# Shaping a minibinder for an ArsR family regulator

The target is a bacterial transcriptional regulator of the ArsR family, or possibly one domain of it.

Target sequence: MTTLDVIGGKWKGVILYHLLDGKKRFNEFRRLYPGMTQFMLTLQLRELERDGIIHREVYKQVPPKVEYSLTDFGKTLEPVIVAMKEWGETYPLNQEEEEGTQPGEI

The binder has 84 residues and three helices.

Starting sequence: SSLLAALRRLYDELDRRISELMERHYRRLEEAHAEAVSEDLEDLEADEKSDRFIDSLSPEDTEAAYEFADLMSRRGLVKAAIAQ

Predicted structure:
Amino acid sequence: MTTLDVIGGKWKGVILYHLLDGKKRFNEFRRLYPGMTQFMLTLQLRELERDGIIHREVYKQVPPKVEYSLTDFGKTLEPVIVAMKEWGETYPLNQEEEEGTQPGEI
Amino acid sequence: SSLLAALRRLYDELDRRISELMERHYRRLEEAHAEAVSEDLEDLEADEKSDRFIDSLSPEDTEAAYEFADLMSRRGLVKAAIAQ
């Protein structure tokens, strides 16, 4: 399994980039990228957790909360995550939504 | 270049497969999820209900959901490669 198979793609890159700044709650991801549904977000988070890249922590408090963070392994990917962001993949949905829909987008 | 042409063919094939999965499986699952998991839920409740929704899927629907997510990710990478 290559690095691209593990962290490649539109939504995984977005998620991982924002975890470089620290832990995030579930709804924080949704506010950052409103085009990502709760269903898709959960699928991506489960896959990243399964692959040992992120950690999910539940805090048993009132109200309870869940936070996601990079594992020690996930942190070693920082140079790759930053390179993908600089390559321009981190924000493609926001760019598309900001300019409106165009038929036949490249 | 022959690399660019190959990337465009790959993009088109991924796009076709995404569209087929969307119409046959994923749209129904996404709509059902949106009905089962309110956008107004708190962080943990939204996370747990979304997780439970996924756990309730048949093996076929689970495979389709993850395949769709995987194809979307791969198409995004190919699109970025073409843009360079």

The site centers on a target helix bearing hydrophobic Phe39, Met40 and Leu43 alongside charged Arg46 and Glu47. It extends to target strands carrying Arg56 and Tyr68, a loop around Gly9, and a helix carrying Trp87.

All structures and binding effects here come from model predictions, not from experiments. Each round mutates the running best, initially the starting design. Residues belong to the binder unless identified as the target's.

## Round 1: Asp47Met and Ala65Lys

Q: What do Asp47Met in helix 2 and Ala65Lys in helix 3 do?

A: They are predicted to diminish binding and are dropped. Met47 lacks aspartate's salt bridge to target Arg56 and hydrogen bond to target Tyr68. Ala65 rested against target Phe39 and Leu43, whereas Lys65 meets target Glu47 and brings positive charge near target Arg50. The binder also shifts, and either mutation could be responsible.

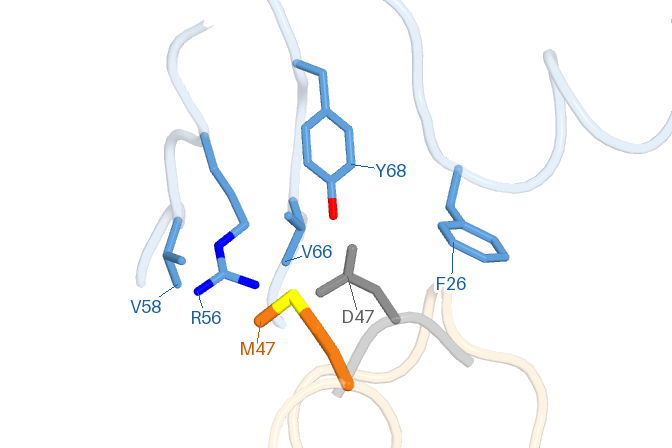
Asp47Met, with the old side chain gray, the new one orange, and target Phe26, Arg56, Val66 and Tyr68 blue. Each close-up shows one of several predicted models, with close polar atoms joined by dashes; a bond that most other predictions lack is treated as absent in the text.

## Round 2: Leu29Tyr and Asp51Gly

Q: How does the binder fare with Leu29Tyr in helix 1 and Asp51Gly in helix 2?

A: Predicted binding is weaker, so neither stays. Tyr29 touches target Phe39 as leucine did, but Gly51 gives up a salt bridge to target Arg46. Glycine's flexibility may also loosen the helix.

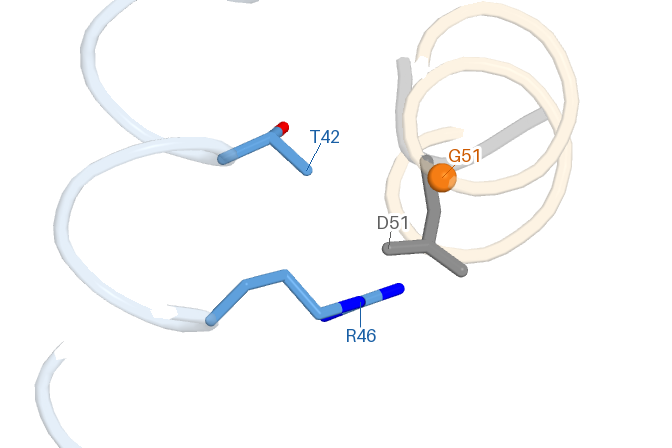
Asp51Gly beside target Thr42 and Arg46.

## Round 3: Lys79His and Ala81Met

Q: What follows from Lys79His and Ala81Met, late in helix 3?

A: Expected affinity is about the same, and the start remains the running best. Position 79 makes little target contact either way. Met81 settles against target Trp87 while Gln84 leaves it, possibly an even trade.

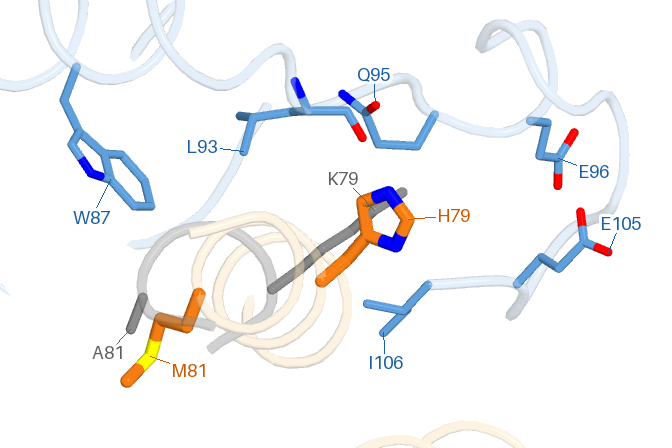
Lys79His and Ala81Met with target residues including Trp87, Leu93 and Glu96.

## Round 4: Ser50Asn

Q: How does Ser50Asn in helix 2 affect binding?

A: It is computed to be roughly neutral and is not kept. The hydrogen bond moves from target Thr42 to target Gln38, while packing against the threonine persists. Either small polar side chain seems to find a partner.

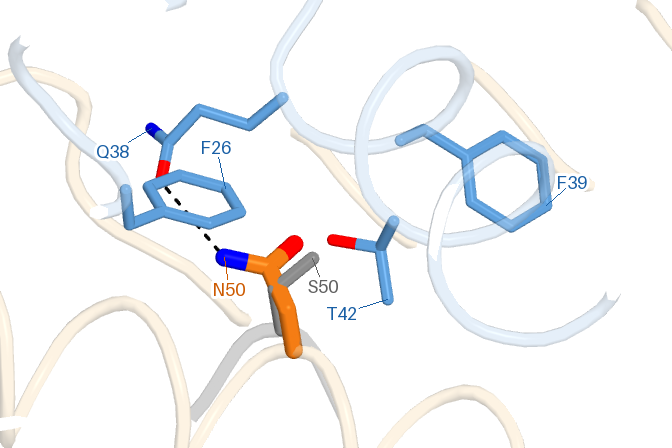
Ser50Asn among target Phe26, Gln38, Phe39 and Thr42.

## Round 5: Tyr66Glu and Ala69Ser

Q: What happens with Tyr66Glu and Ala69Ser in helix 3?

A: Predicted binding hardly moves, so the running best stands. The old residues lay against target Leu43 and Met40. Glu66 instead forms a salt bridge with target Arg50, and Ser69 hydrogen-bonds to target Gln44 and Glu47. Polar gains may balance lost packing.

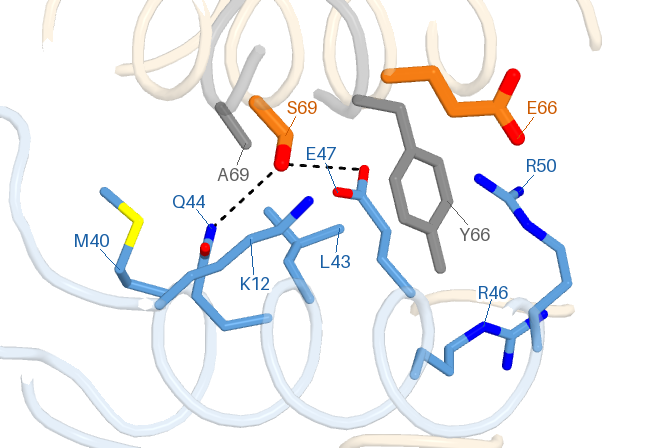
Tyr66Glu and Ala69Ser near target Met40, Leu43, Gln44, Glu47 and Arg50.

## Round 6: Asp70Arg and Ser73Asp

Q: What do Asp70Arg and Ser73Asp do in helix 3?

A: They are predicted to boost binding and become part of the running best. Asp70 had no lasting partner, whereas Arg70 forms a salt bridge with target Glu47. Ser73 only grazed the surface, but Asp73 hydrogen-bonds to the backbone of target Lys10, Trp11 and Lys12 and pairs with the last one's charge.

Backbone NH groups at the start of a helix often welcome a carboxylate, which may explain aspartate's fit. The two contributions are not separated, however.

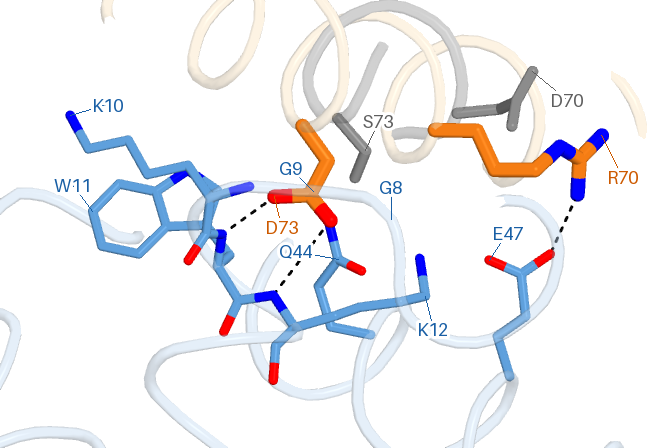
Asp70Arg and Ser73Asp with target Gly9, Lys10, Trp11, Lys12 and Glu47.

## Round 7: Asp51Trp and Arg74Tyr

Q: What comes of Asp51Trp in helix 2 with Arg74Tyr in helix 3?

A: The pair is expected to enhance affinity and is carried forward. Trp51 exchanges the salt bridge to target Arg46 for packing across target Thr42, Arg46 and Arg56, plus a hydrogen bond to target Tyr68. Arg74 only brushed target Gly8, and Tyr74 has no consistent contact here. Either added packing or removal of arginine's charge could matter.

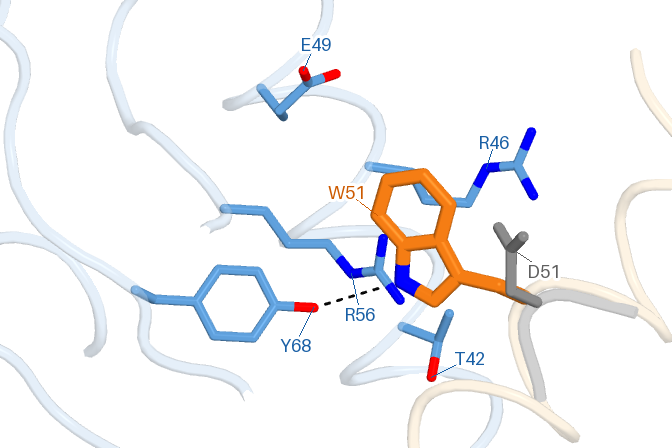
Asp51Trp amid target Thr42, Arg46, Arg56 and Tyr68.

## Round 8: Trp51Asn

Q: How does Trp51Asn, at the same helix 2 position, compare?

A: Predicted binding is stronger, making this the running best. Asn51 replaces tryptophan's broad contacts with a hydrogen bond to target Arg46. Elsewhere, Leu41 and Asp73 regain hydrogen bonds to target Asn27 and Lys12, respectively. A compact polar residue may let the rest of the binder seat better.

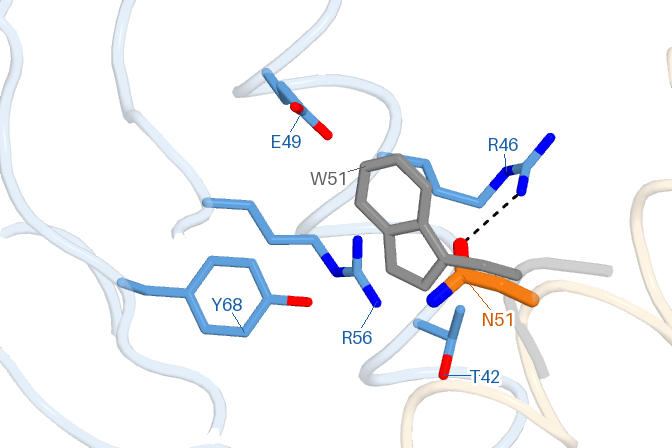
Trp51Asn with target Thr42, Arg46, Arg56 and Tyr68.

## Round 9: Tyr26Gln and His33Ala

Q: What is the effect of Tyr26Gln and His33Ala in helix 1?

A: They are computed to be strongly unfavorable and are discarded. Tyr26 lay against target Phe39, which Gln26 scarcely reaches. Ala33 still touches that ring but loses histidine's contact with target Gln38. Removing two rings probably leaves the hydrophobic phenylalanine poorly covered.

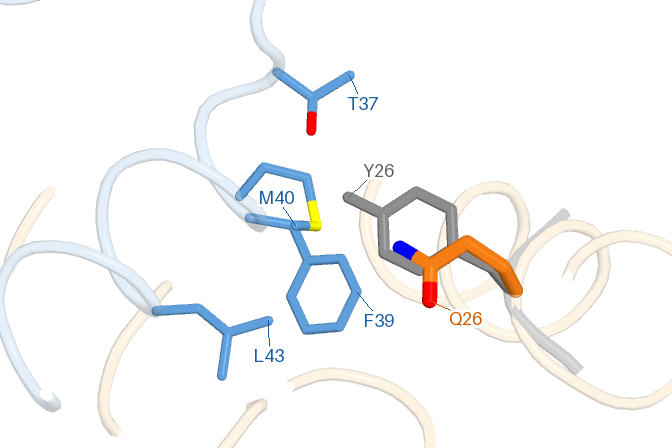
Tyr26Gln near target Thr37, Phe39, Met40 and Leu43.

## Round 10: Glu39Asp

Q: What does Glu39Asp do in the loop after helix 1?

A: Expected affinity is essentially unchanged, and Glu39 stays. The shorter acid preserves the salt bridge to target Arg30 and adds a hydrogen bond to target Gln38, so either length seems acceptable.

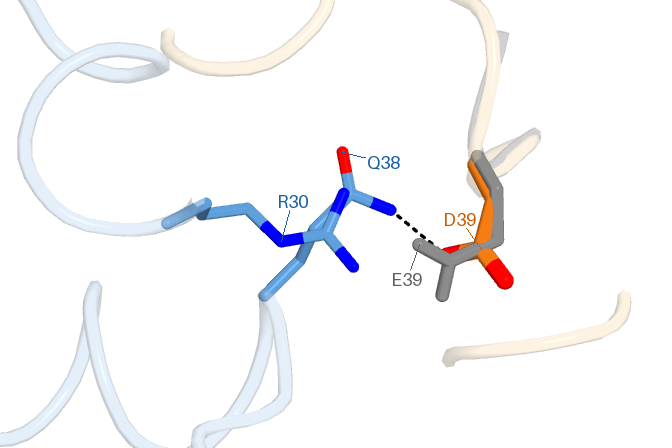
Glu39Asp beside target Arg30 and Gln38.

## Round 11: His33Asn and Leu77Phe

Q: How do His33Asn in helix 1 and Leu77Phe in helix 3 fare?

A: Together they are expected to hurt, and neither is kept. Asn33 retains contact with target Phe39 but not target Gln38, which also loses its hydrogen bond to the binder's Ser38 backbone. Position 77 switches from target Trp87 to target Leu4. Either change could carry the cost.

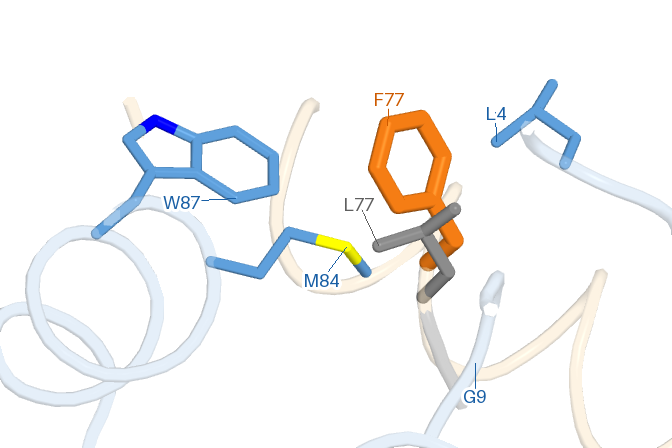
Leu77Phe among target Leu4, Gly9, Met84 and Trp87.

## Round 12: Phe68Ala and Leu77Ile

Q: What happens when helix 3 takes Phe68Ala and Leu77Ile?

A: Predicted binding is far weaker, so both are dropped. Phe68 leaned on target Met40 and Leu77 on target Trp87, and neither replacement holds a contact. Alanine is much smaller and isoleucine branches closer to the backbone, suggesting that hydrophobic residues here also need reach and shape.

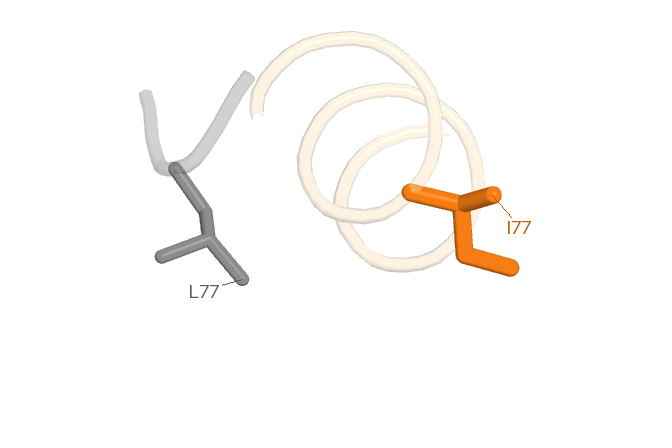
Leu77Ile, with the old binder overlaid on the new pose and no target residue near enough to draw.

## Round 13: Tyr26Ala and Asp47Tyr

Q: What results from Tyr26Ala in helix 1 and Asp47Tyr in helix 2?

A: The pair is expected to reduce affinity sharply and is rejected. Ala26 no longer reaches target Phe39. Tyr47 lies against target Phe26, Thr42, Arg46 and Arg56, but lacks aspartate's salt bridge and hydrogen bond. Its bulk apparently cannot repay the combined losses.

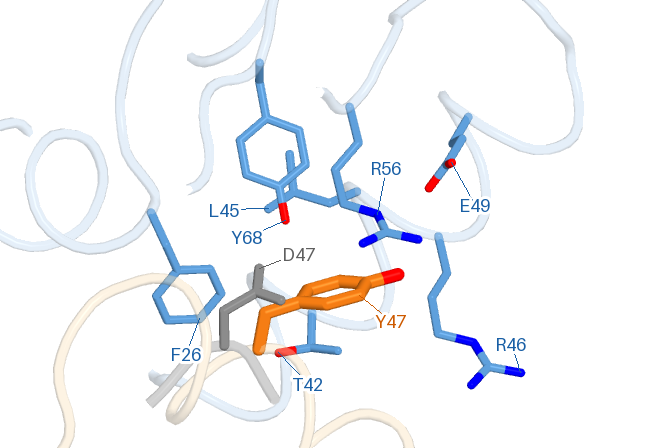
Asp47Tyr with target Phe26, Thr42, Arg46, Arg56 and Tyr68.

## Round 14: Tyr66Phe and Met72Val

Q: How do Tyr66Phe and Met72Val in helix 3 compare with the running best?

A: They are computed to make little difference and are not adopted. Phe66 keeps tyrosine's packing against target Leu43, Arg46 and Glu47 without its hydrogen bond to that arginine, so the hydroxyl looks dispensable. Met72 had no regular partner, and Val72 only skims target Trp11.

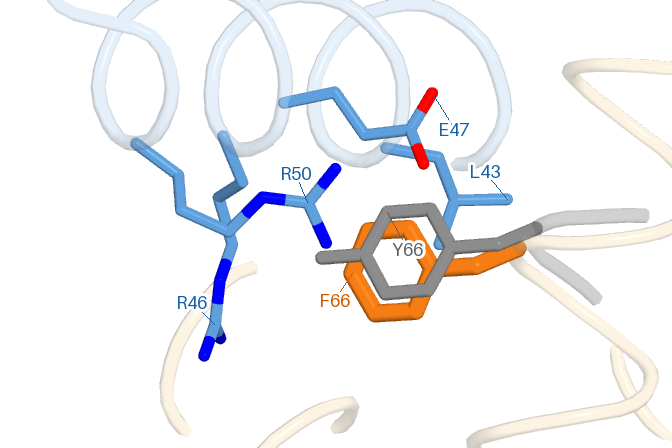
Tyr66Phe beside target Leu43, Arg46, Glu47 and Arg50.

## Round 15: Arg70Tyr

Q: What does Arg70Tyr do in helix 3?

A: Predicted binding stays about level, and Arg70 remains. Tyrosine loses the salt bridge to target Glu47 and finds no replacement, but it also removes a positive charge near target Arg50. These effects may cancel.

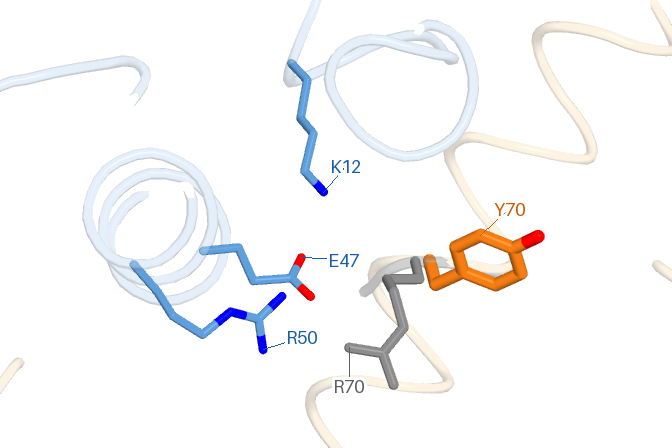
Arg70Tyr near target Lys12, Glu47 and Arg50.

## Round 16: His33Glu

Q: How does the design respond to His33Glu in helix 1?

A: This mutation is predicted to diminish binding greatly, so histidine stays. Glu33 still touches target Gln38 and Phe39 and adds a hydrogen bond to the latter's backbone, so its own contacts do not explain the drop. Disturbed neighbors might: Glu30 loses target Thr37 and Phe39, and the Val37 backbone releases target Gln38.

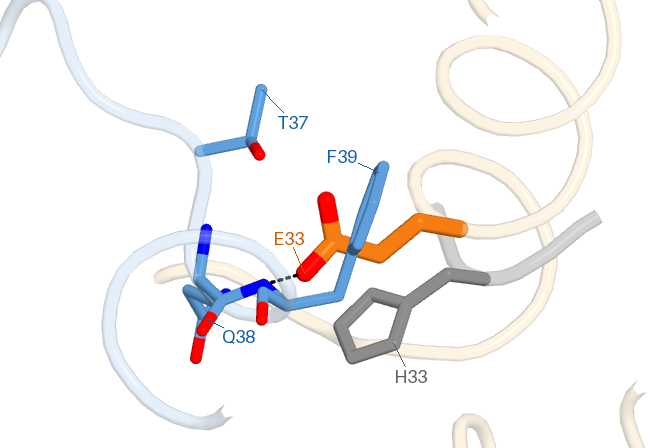
His33Glu with target Thr37, Gln38 and Phe39.

## Round 17: His33Asn and Lys79Leu

Q: What if His33Asn in helix 1 accompanies Lys79Leu in helix 3?

A: The combination is computed to be unfavorable and is set aside. Asn33 again loses target Gln38, and Leu79 cannot keep lysine's salt bridge to target Glu99. The resemblance to round 11 casts suspicion on Asn33, though neither round isolates it.

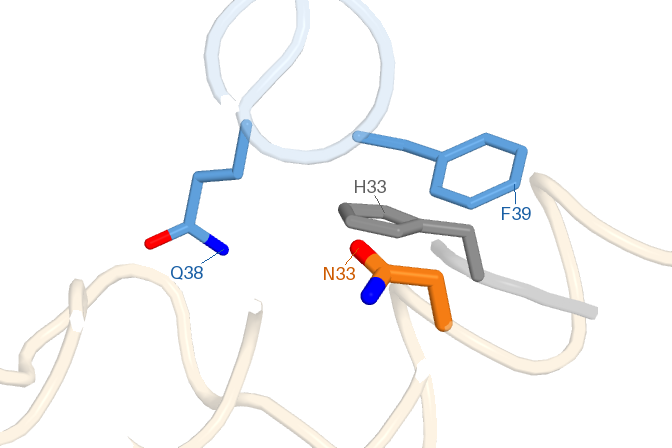
His33Asn beside target Gln38 and Phe39.

## Round 18: Asp47Leu and Asn51Asp

Q: What do Asp47Leu and Asn51Asp do in helix 2?

A: They are expected to reduce affinity, leaving the running best in place. Leu47 touches target Arg56 and Tyr68 without aspartate's polar bonds to them. Asp51 trades asparagine's hydrogen bond for salt bridges to target Arg46 and Arg56. An acid one turn along the helix seems a poor substitute for Asp47.

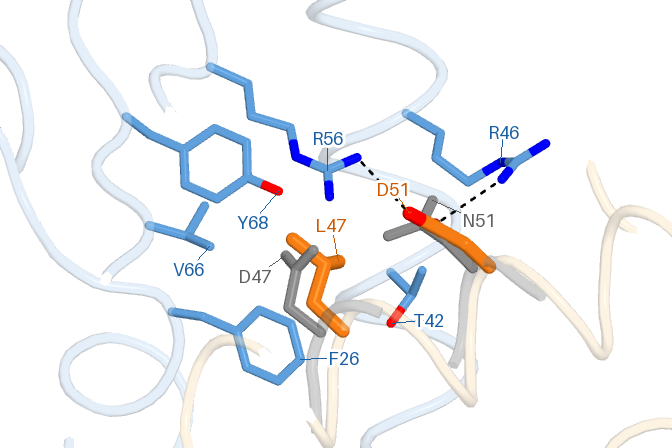
Asp47Leu and Asn51Asp among target Phe26, Arg46, Arg56, Val66 and Tyr68.

## Round 19: Arg70Asn

Q: What is the effect of Arg70Asn in helix 3?

A: It is expected neither to help nor to hurt appreciably, and is not kept. Hydrogen bonds to target Lys12 and Glu47 replace arginine's salt bridge. With tyrosine also tolerated, positive charge appears unnecessary here.

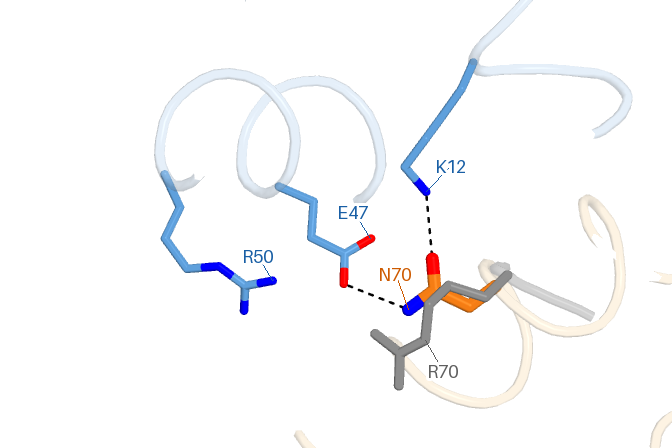
Arg70Asn with target Lys12, Glu47 and Arg50.

## The overall best

The best design comes from round 8 and differs from the start by Asp51Asn, Asp70Arg, Ser73Asp and Arg74Tyr. Its predicted binding is far stronger than the start's, and its interface is modelled with confidence.

Final sequence: SSLLAALRRLYDELDRRISELMERHYRRLEEAHAEAVSEDLEDLEADEKSNRFIDSLSPEDTEAAYEFARLMDYRGLVKAAIAQ

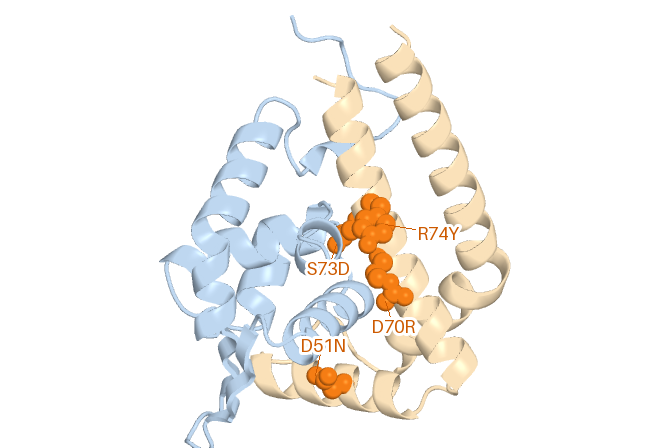
The final complex, with the target pale blue, the binder pale orange, and side chains that differ from the start as orange spheres.

## What this target wants from a binder

Around target Gln38, Phe39 and Met40, the predictions favor rings at binder Tyr26, His33 and Phe68, with Leu29, Phe53 and Ile54 adding hydrophobic cover. Leu77 appears to suit target Trp87. Of these, only His33 is tested alone.

The predictions also favor precisely placed acids: Asp47 facing target Arg56 and Tyr68, and Asp73 against the backbone of target Lys10 to Lys12. Both inferences rest on paired mutations, and removing Asp70 may share in the gain seen with Asp73. Beside target Arg46, compact, polar Asn51 is preferred to tryptophan. Tyr74 hydrogen-bonds to target Asp5 in the final model, though its own contribution is unknown. Binder positions 39, 50, 66 and 70 tolerate the alternatives tried.

The predictions argue against shrinking the rings, placing glutamate at position 33, or exchanging Asp47 for a hydrophobic or aromatic residue, even one that touches more of the target.